Target, a HigB family toxin from a bacterial type II toxin-antitoxin system (possibly one domain of it): MRIISNRALVEFAQTHPQAQSVLQGWRQVIEKNSFANWAQLKKTFNSVDKVADLAVFDVGGNKYRIIAYIRFEKQILYIKAVLTHSEYDKGAWKS
Starting binder, a nanobody: DVQLVESGGGLVQPGGSLRLSCAASESLSNFYLMAWYRQGPGEQRELVAVIDLDGDTDYADSVKGRFTISRDNAKNMVYLLMSNLRPEDTAVYYCNRLFEEPWGQGTQVTVSS

Predicted starting complex, target first:
């Protein structure tokens, strides 16, 4: 599955260096696989949550959230935001 | 609030070209994903093109090879170069951050002989 925008991961890791390995691990799993639908995605990412049209990935043992839109038919994932757990709880990413 | 103003629409013959512009009120370097959408008469708004901060792009199948999205972060501009236009490209075109609201007024593109 292709990721647009890898830059979102890189820039988050610049301000949160402890997230670097976790985000790159998540990236590699997404890029090495294809996921035909939500059920297949959830088999690999069992804590992934669907909020409206968005996928919410819990990475790094509940420390970080990746907010994405997934086009399964094109095998493309768009990163909307990368957040700490506290930033996610504030809800600004929903606007 | 971010203000996004679309311009450059108009009436064009089939096979013609137009360049749409989107002017932002603040630095585009804060926005990872910019997009063009369109809404034809009686249709739902559809995603046409996406561009990230690094210039990586994605297109709707209906416009791939004919449309080119670009961004100029220094000028706070997003562009859509439309080539080989067809009547089915007739729509109001909107610029926005991907998956964000509110929408601007858009710019009308009409392809008619």
């Amino acid at each position: 599955m292709r990721i647009i925008s890898n830059r979102a991961l890189v820039e988050f890791a610049q301000t949160h260096p402890q997230a670097q390995s976790v985000l790159q691990g998540w990236r590699q799993v997404i890029e090495k696989n294809s996921f035909a639908n939500w059920a297949q995605l959830k088999k690999t990412f069992n804590s992934v949550d669907k909020v409206a049209d968005l996928a919410v990935f819990d990475v790094g043992g509940n420390k970080y959230r990746i907010i994405a839109y997934i086009r399964f038919e094109k095998q493309i994932l768009y990163i909307k935001a990368v957040l700490t757990h506290s930033e996610y709880d504030k809800g600004a990413w929903k606007s | 609030d971010v203000q996004l103003v679309e311009s450059g629409g108009g009436l064009v013959q089939p096979g013609g070209s137009l360049r749409l512009s989107c002017a932002a009120s603040e630095s585009l370097s804060n926005f990872y994903l910019m997009a063009w959408y369109r809404q034809g008469p009686g249709e739902q708004r559809e995603l046409v093109a996406v561009i990230d901060l690094d210039g990586d792009t994605d297109y709707a199948d209906s416009v791939k090879g004919r449309f080119t999205i670009s961004r100029d972060n220094a000028k706070n501009m997003v562009y859509l170069l439309m080539s080989n236009l067809r009547p089915e490209d007739t729509a109001v075109y909107y610029c926005n951050r991907l998956f964000e609201e509110p929408w601007g007024q858009g710019t009308q593109v009409t392809v008619s002989s």

Residues are numbered straight along each chain as shown, not by an antibody numbering scheme. Nothing here is measured: the structures are modelled, and every call on binding comes from how a structure prediction model judges the interface.

The site on the toxin mixes charge and grease. Positive side chains (R2, R7, K74, K80) surround a patch of I4, Y69, I76, Y78 and I79, with E11 at one edge and the tail residues A92 to S95 at another. The starting nanobody meets it with many acids. In the model, its D54 pairs with the target's R7, D56 with R2, D58 and D61 with K74, and E100 with K80. Between them, the binder's L33 and D52 touch I4, L53 lies against R7, V50 and L98 reach Y78, and F99 meets Y69. Binder Y32 contacts A8 and E11, with a hydrogen bond to E11.

Each variant below is compared with the running best, which at the outset is the starting design.

Trial 1: D52Q + D56T

Is D52Q + D56T expected to be affinity-enhancing or affinity-reducing?

Result: Expected to be reducing, so the starting design stays the running best. Before the change, D52 rests against the target's I4 and D56 forms a salt bridge with R2. The model offers no placement of the variant it trusts, so the new contacts are unknown. Both changes remove a negative charge, and losing the attraction to R2 is a plausible cause, but the pair can't be split into separate effects.

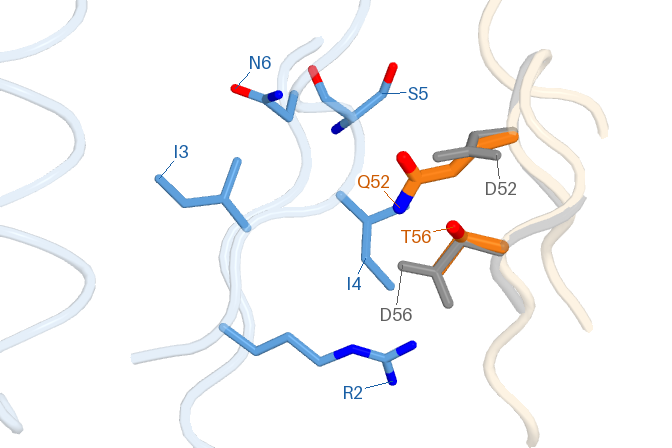
D52Q and D56T, laid onto the earlier design's pose, near target residues R2 and I4. The close-ups each come from a single predicted structure, whose polar contacts are dashed; some don't hold up in repeat predictions, and the text doesn't count them.

Trial 2: D52E

Assess whether D52E damages predicted binding to the target.

Result: It does; predicted binding suffers, and the change is dropped. D52 sits in CDR2 against the target's I4. Glutamate keeps the negative charge and adds length, yet the modelled complex is no longer reliable enough to read contacts from. Since charge is unchanged, the extra length is the likelier problem.

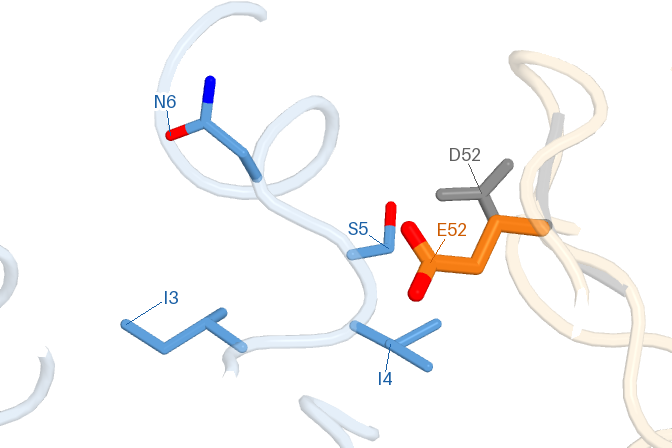
D52E, laid onto the earlier design's pose, near target residues I4 and S5.

Trial 3: L98F

Rank L98F against the running best: which is predicted to bind the target more strongly?

Result: The reference is predicted to bind more strongly, and it is kept. L98, in CDR3, lies against the target's Y78. Phenylalanine is also greasy, and could in principle suit an aromatic neighbor, but the variant's pose is too uncertain to show where the ring goes. Phenylalanine is bulkier than leucine, so a lack of room is one possible reason.

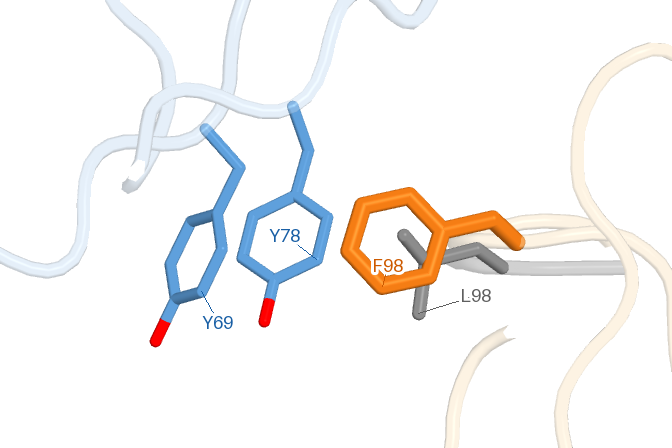
L98F beside target residues Y69 and Y78.

Trial 4: D56Y

In a hypothetical where the running best acquires D56Y, which direction would predicted binding move?

Result: Probably nowhere; it stays flat, and the change is not carried forward. D56 holds the target's R2 through a salt bridge. Y56 gives that up but makes a hydrogen bond to R2 and lies against both R2 and I4. Elsewhere, D52 loses its contact with I4 and D58 its contact with I76. The new contacts seem to offset the lost ones, which suggests that R2 can be held by something other than an acid.

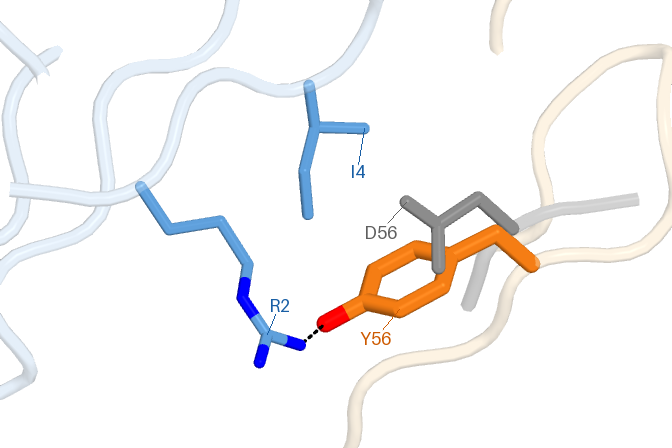
D56Y beside target residues R2 and I4.

Trial 5: Y32L + V50T

Does Y32L + V50T do anything to predicted binding at all?

Result: Yes, it is predicted to weaken it, and the running best is unchanged. Y32, in CDR1, touches the target's A8 and E11 and hydrogen-bonds to E11; V50, in CDR2, packs against Y78. Leucine cannot make that side-chain hydrogen bond, and threonine is more polar than valine. Either could hurt, but the two arrive together and the model settles on no dependable pose, so neither can be singled out.

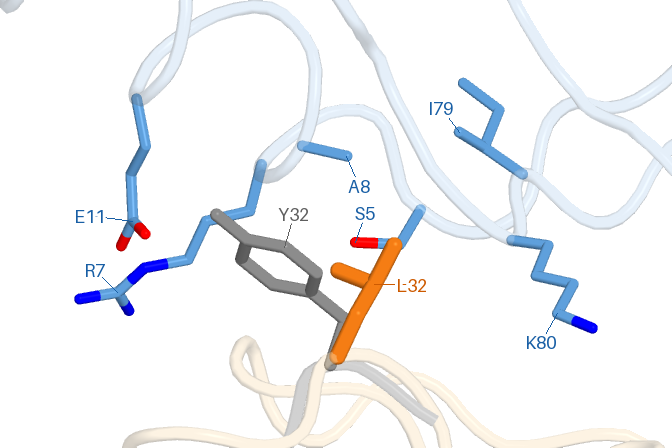
Y32L, laid onto the earlier design's pose, near target residues A8 and E11.

Trial 6: E101G

Is E101G expected to be affinity-enhancing or affinity-reducing?

Result: Expected to be neither, and the running best keeps E101. This CDR3 residue has no lasting contact with the target, either as glutamate or as glycine. That fits a small effect: there is little at this position to lose. The modelled pose does shift, and D52 no longer touches the target's I4, but the overall prediction holds level.

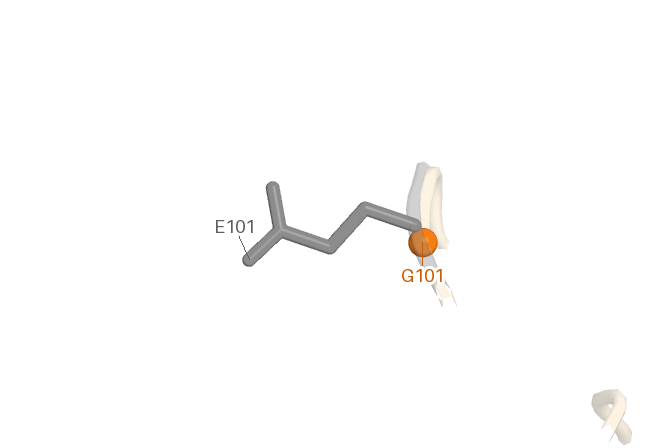
E101G, with the old binder laid onto the new pose and no target residue close enough to be drawn.

Trial 7: D54R

Assess whether D54R damages predicted binding to the target.

Result: It does; the variant is predicted to bind less well and is set aside. D54 lies against the target's R7 and forms a salt bridge with it. Arginine reverses the charge, which would put two positive side chains near each other. Repulsion is the natural inference, though the variant's own pose is not clear enough to confirm it.

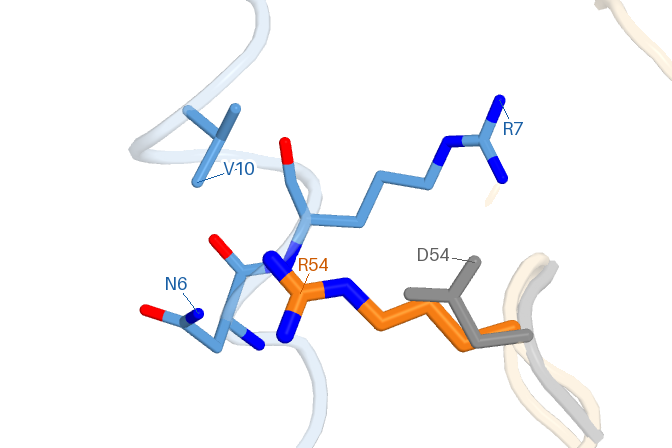
D54R, laid onto the earlier design's pose, near target residue R7.

Trial 8: L33F + D56E

Rank L33F + D56E against the running best: which is predicted to bind the target more strongly?

Result: The reference again comes out stronger in the prediction and stays in place. L33, in CDR1, packs on the target's I4, while D56 pairs with R2. Phenylalanine stays greasy but is larger; glutamate stays negative but is longer. Added size is therefore a reasonable suspect, but with no trustworthy pose and two changes at once, the source of the loss remains open.

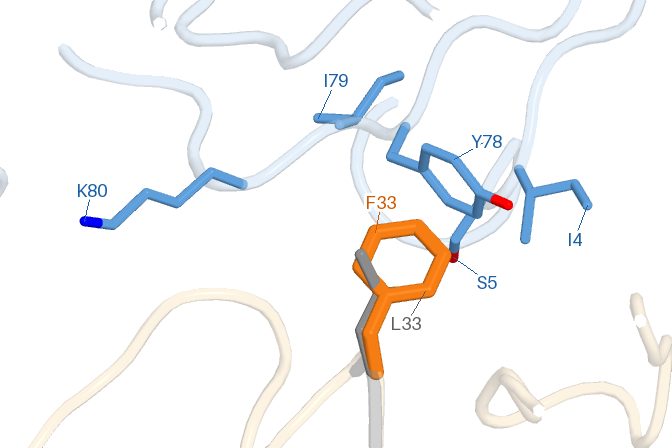
L33F, laid onto the earlier design's pose, near target residues I4, Y78 and I79.

Trial 9: L33Q

In a hypothetical where the running best acquires L33Q, which direction would predicted binding move?

Result: Downward, most likely, so L33 remains. Here the CDR1 change stands alone. Leucine's greasy side chain suits the target's I4, whereas glutamine brings a polar amide to the same spot. That mismatch probably costs binding, although the model cannot place the variant with any confidence.

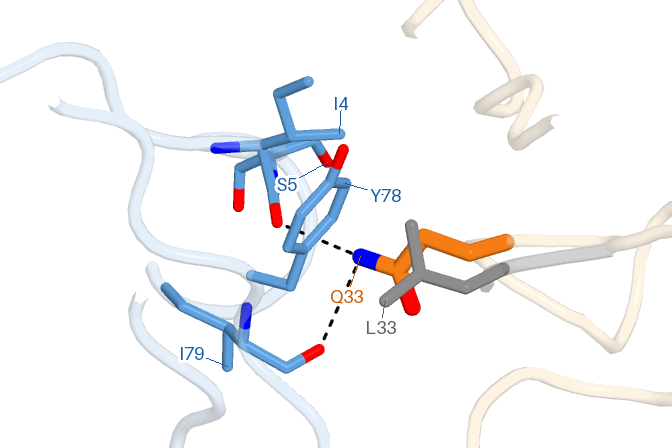
L33Q beside target residues I4, Y78 and I79.

Trial 10: D56G

Does D56G do anything to predicted binding at all?

Result: Yes, it is predicted to weaken it, and D56 is retained. Glycine has no side chain with which to replace the salt bridge to the target's R2. Tyrosine at this position held level while making new contacts with R2, so the likely trouble is leaving R2 without a partner. The variant's pose is too unsure to check this directly.

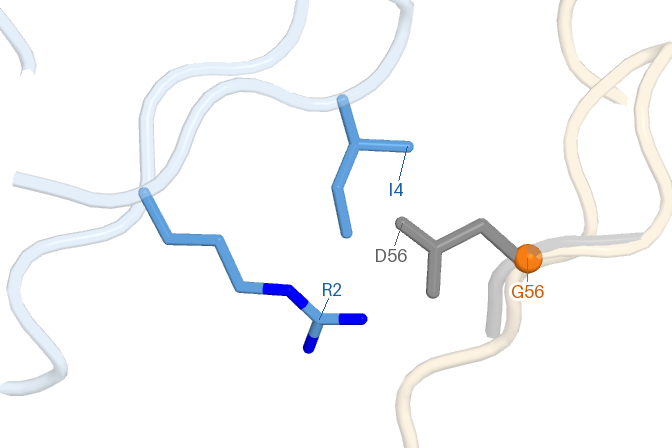
D56G, laid onto the earlier design's pose, near target residues R2 and I4.

Trial 11: D58S

Is D58S expected to be affinity-enhancing or affinity-reducing?

Result: Expected to be reducing; the running best does not change. D58 is one of the busiest CDR2 residues, with a salt bridge to the target's K74, a hydrogen bond to Y78 and packing on I76 and Y78. Serine is polar but shorter and uncharged, so it cannot keep the salt bridge. That is the most plausible cost, though no firm pose shows what replaces it.

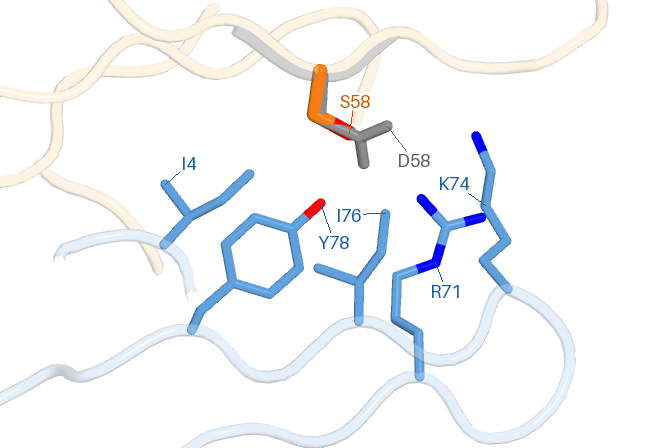
D58S, laid onto the earlier design's pose, near target residues K74, I76 and Y78.

Trial 12: L53I

Assess whether L53I damages predicted binding to the target.

Result: It doesn't; predicted binding improves, and I53 is carried forward in a new running best. Leucine and isoleucine are equally greasy and the same size, differing only in where they branch. Both lie against the target's R7. The listed contact is the same before and after, so it does not explain the gain.

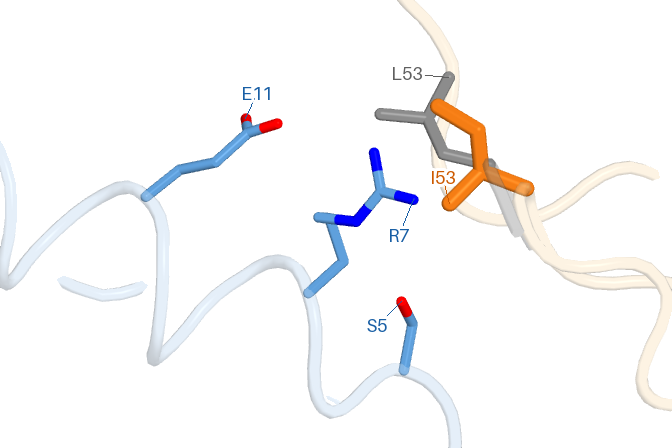
L53I beside target residues S5, R7 and E11.

Trial 13: I53E

Rank I53E against the running best: which is predicted to bind the target more strongly?

Result: The reference is predicted to bind more strongly, so I53 stays. On charge alone, glutamate might look attractive beside the target's R7. But the binder's D54 already serves R7, and the change gives up a greasy side chain that packs there. The position seems to favor grease over another acid, with the caution that the variant has no reliable pose.

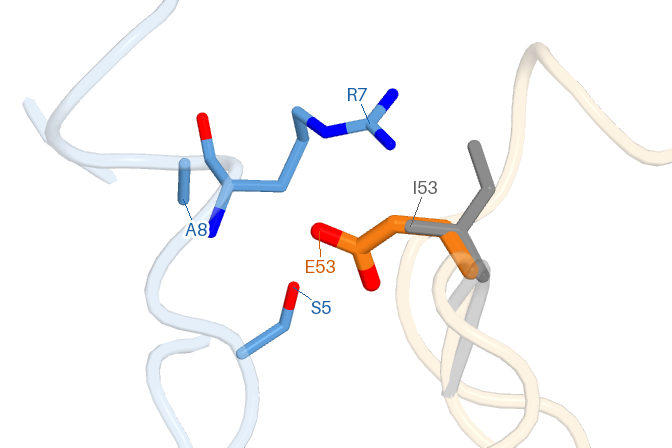
I53E, laid onto the earlier design's pose, near target residue R7.

Trial 14: L98Q + F99G

In a hypothetical where the running best acquires L98Q + F99G, which direction would predicted binding move?

Result: Downward, most likely, and by a large margin; both original residues are kept. In the running best, L98 packs on the target's Y78, and F99 on Y69 and Y78. The variant replaces one greasy side chain with a polar one and removes the other entirely. Losing that much greasy surface beside two tyrosines plausibly explains the drop, but the shares of the two changes are unknown, and the model gives no solid pose.

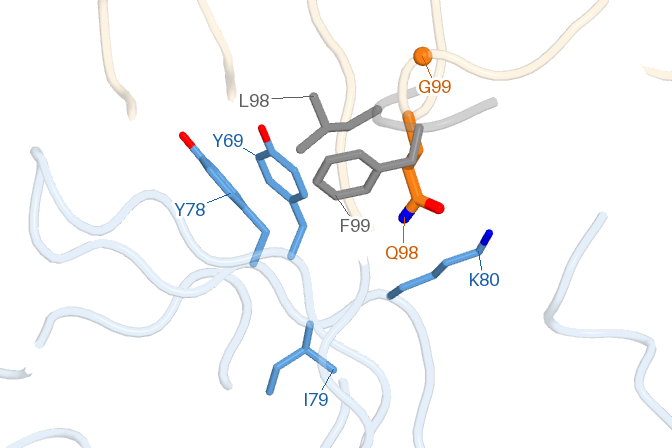
L98Q and F99G, laid onto the earlier design's pose, near target residues Y69 and Y78.

Trial 15: E100Q

Does E100Q do anything to predicted binding at all?

Result: Yes, it is predicted to strengthen it, and Q100 joins I53 in the new running best. In the preceding model, E100 only grazes the target's K80 and S95. Q100 hydrogen-bonds to K80 and, through its side chain, to the backbone of A92, while packing on K80, W93 and K94. Nearby, L33 gains I79, L47 gains Y69 and D58 regains Y78, though T57 loses its backbone hydrogen bond to R2. A neutral amide probably suits this mixed, polar spot better than an acid.

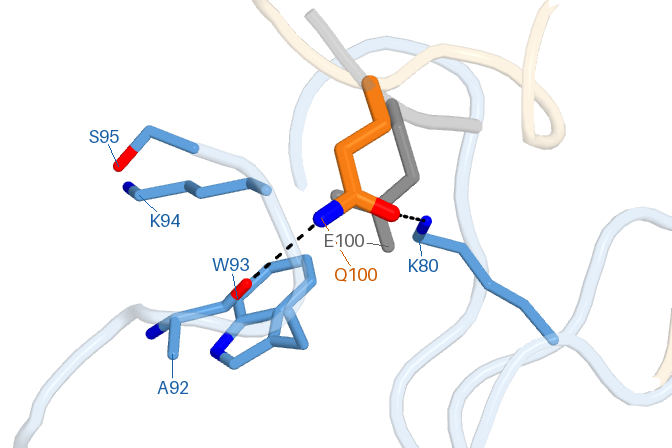
E100Q, with the old binder laid onto the new pose, near target residues K80, A92, W93 and K94.

Trial 16: L98I + F99S

Is L98I + F99S expected to be affinity-enhancing or affinity-reducing?

Result: Expected to be enhancing, and both changes are carried forward. I98 keeps what L98 had: packing on the target's Y69 and a backbone hydrogen bond to K80. F99 touches D53, L54 and Y69, whereas the smaller S99 keeps only L54. Contacts are lost rather than gained, so they don't account for the improvement, and the two changes can't be credited separately.

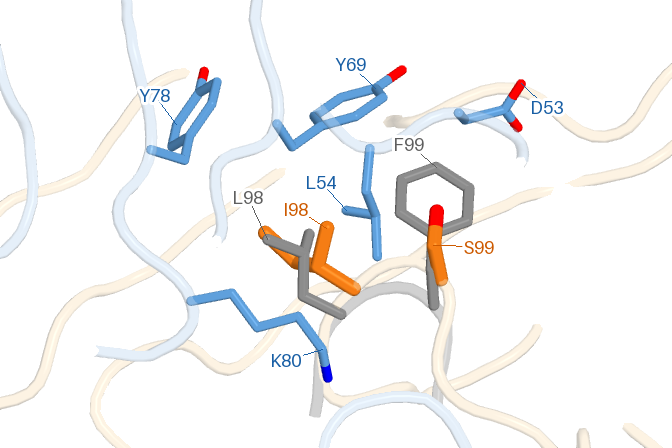
L98I and F99S beside target residues L54, Y69 and K80.

The final design

The overall best carries L53I, E100Q, L98I and F99S, and is predicted to bind far better than the starting design. The model is moderately confident in its interface.

Final binder: DVQLVESGGGLVQPGGSLRLSCAASESLSNFYLMAWYRQGPGEQRELVAVIDIDGDTDYADSVKGRFTISRDNAKNMVYLLMSNLRPEDTAVYYCNRISQEPWGQGTQVTVSS

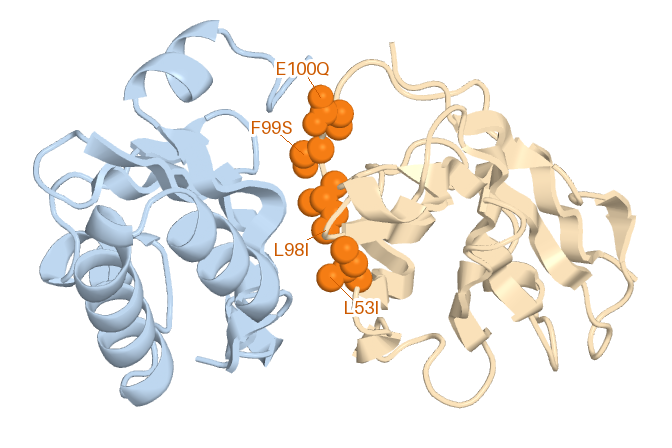
The whole final complex, with the target in pale blue, the binder in pale orange and the side chains that differ from the start as orange spheres.

What this target wants from a binder

The predictions favor acids in CDR2 facing the toxin's positive residues. D54 for R7 and D58 for K74 are worth keeping: reversing the first or shortening and neutralizing the second is predicted to hurt. D61 also pairs with K74 but is never varied. At 56, the target's R2 appears to need a partner, either aspartate or tyrosine, and not an empty glycine. D52 tolerates neither lengthening alone nor, in a pair, loss of charge.

Greasy positions call for modest, well-fitted side chains. Leucine at 33 is favored over glutamine, and probably over phenylalanine, which was tried only alongside D56E. Isoleucine is best at 53, where an acid is predicted to hurt. At 98, leucine or isoleucine looks safer than phenylalanine. Serine at 99 works together with I98, while glycine there fails together with Q98, so position 99 alone remains unsettled. Y32 and V50 are sensible to keep, though they were tested only as a pair.

Near the toxin's tail, a neutral glutamine at 100 is favored over glutamate, reaching both K80 and the backbone of A92. E101 seemed dispensable early on, but in the final model its backbone bonds with that of K94, so that result may no longer hold. Above all, avoid positive charge facing R7, polar side chains in the greasy patch, and extra bulk where the fit is already close.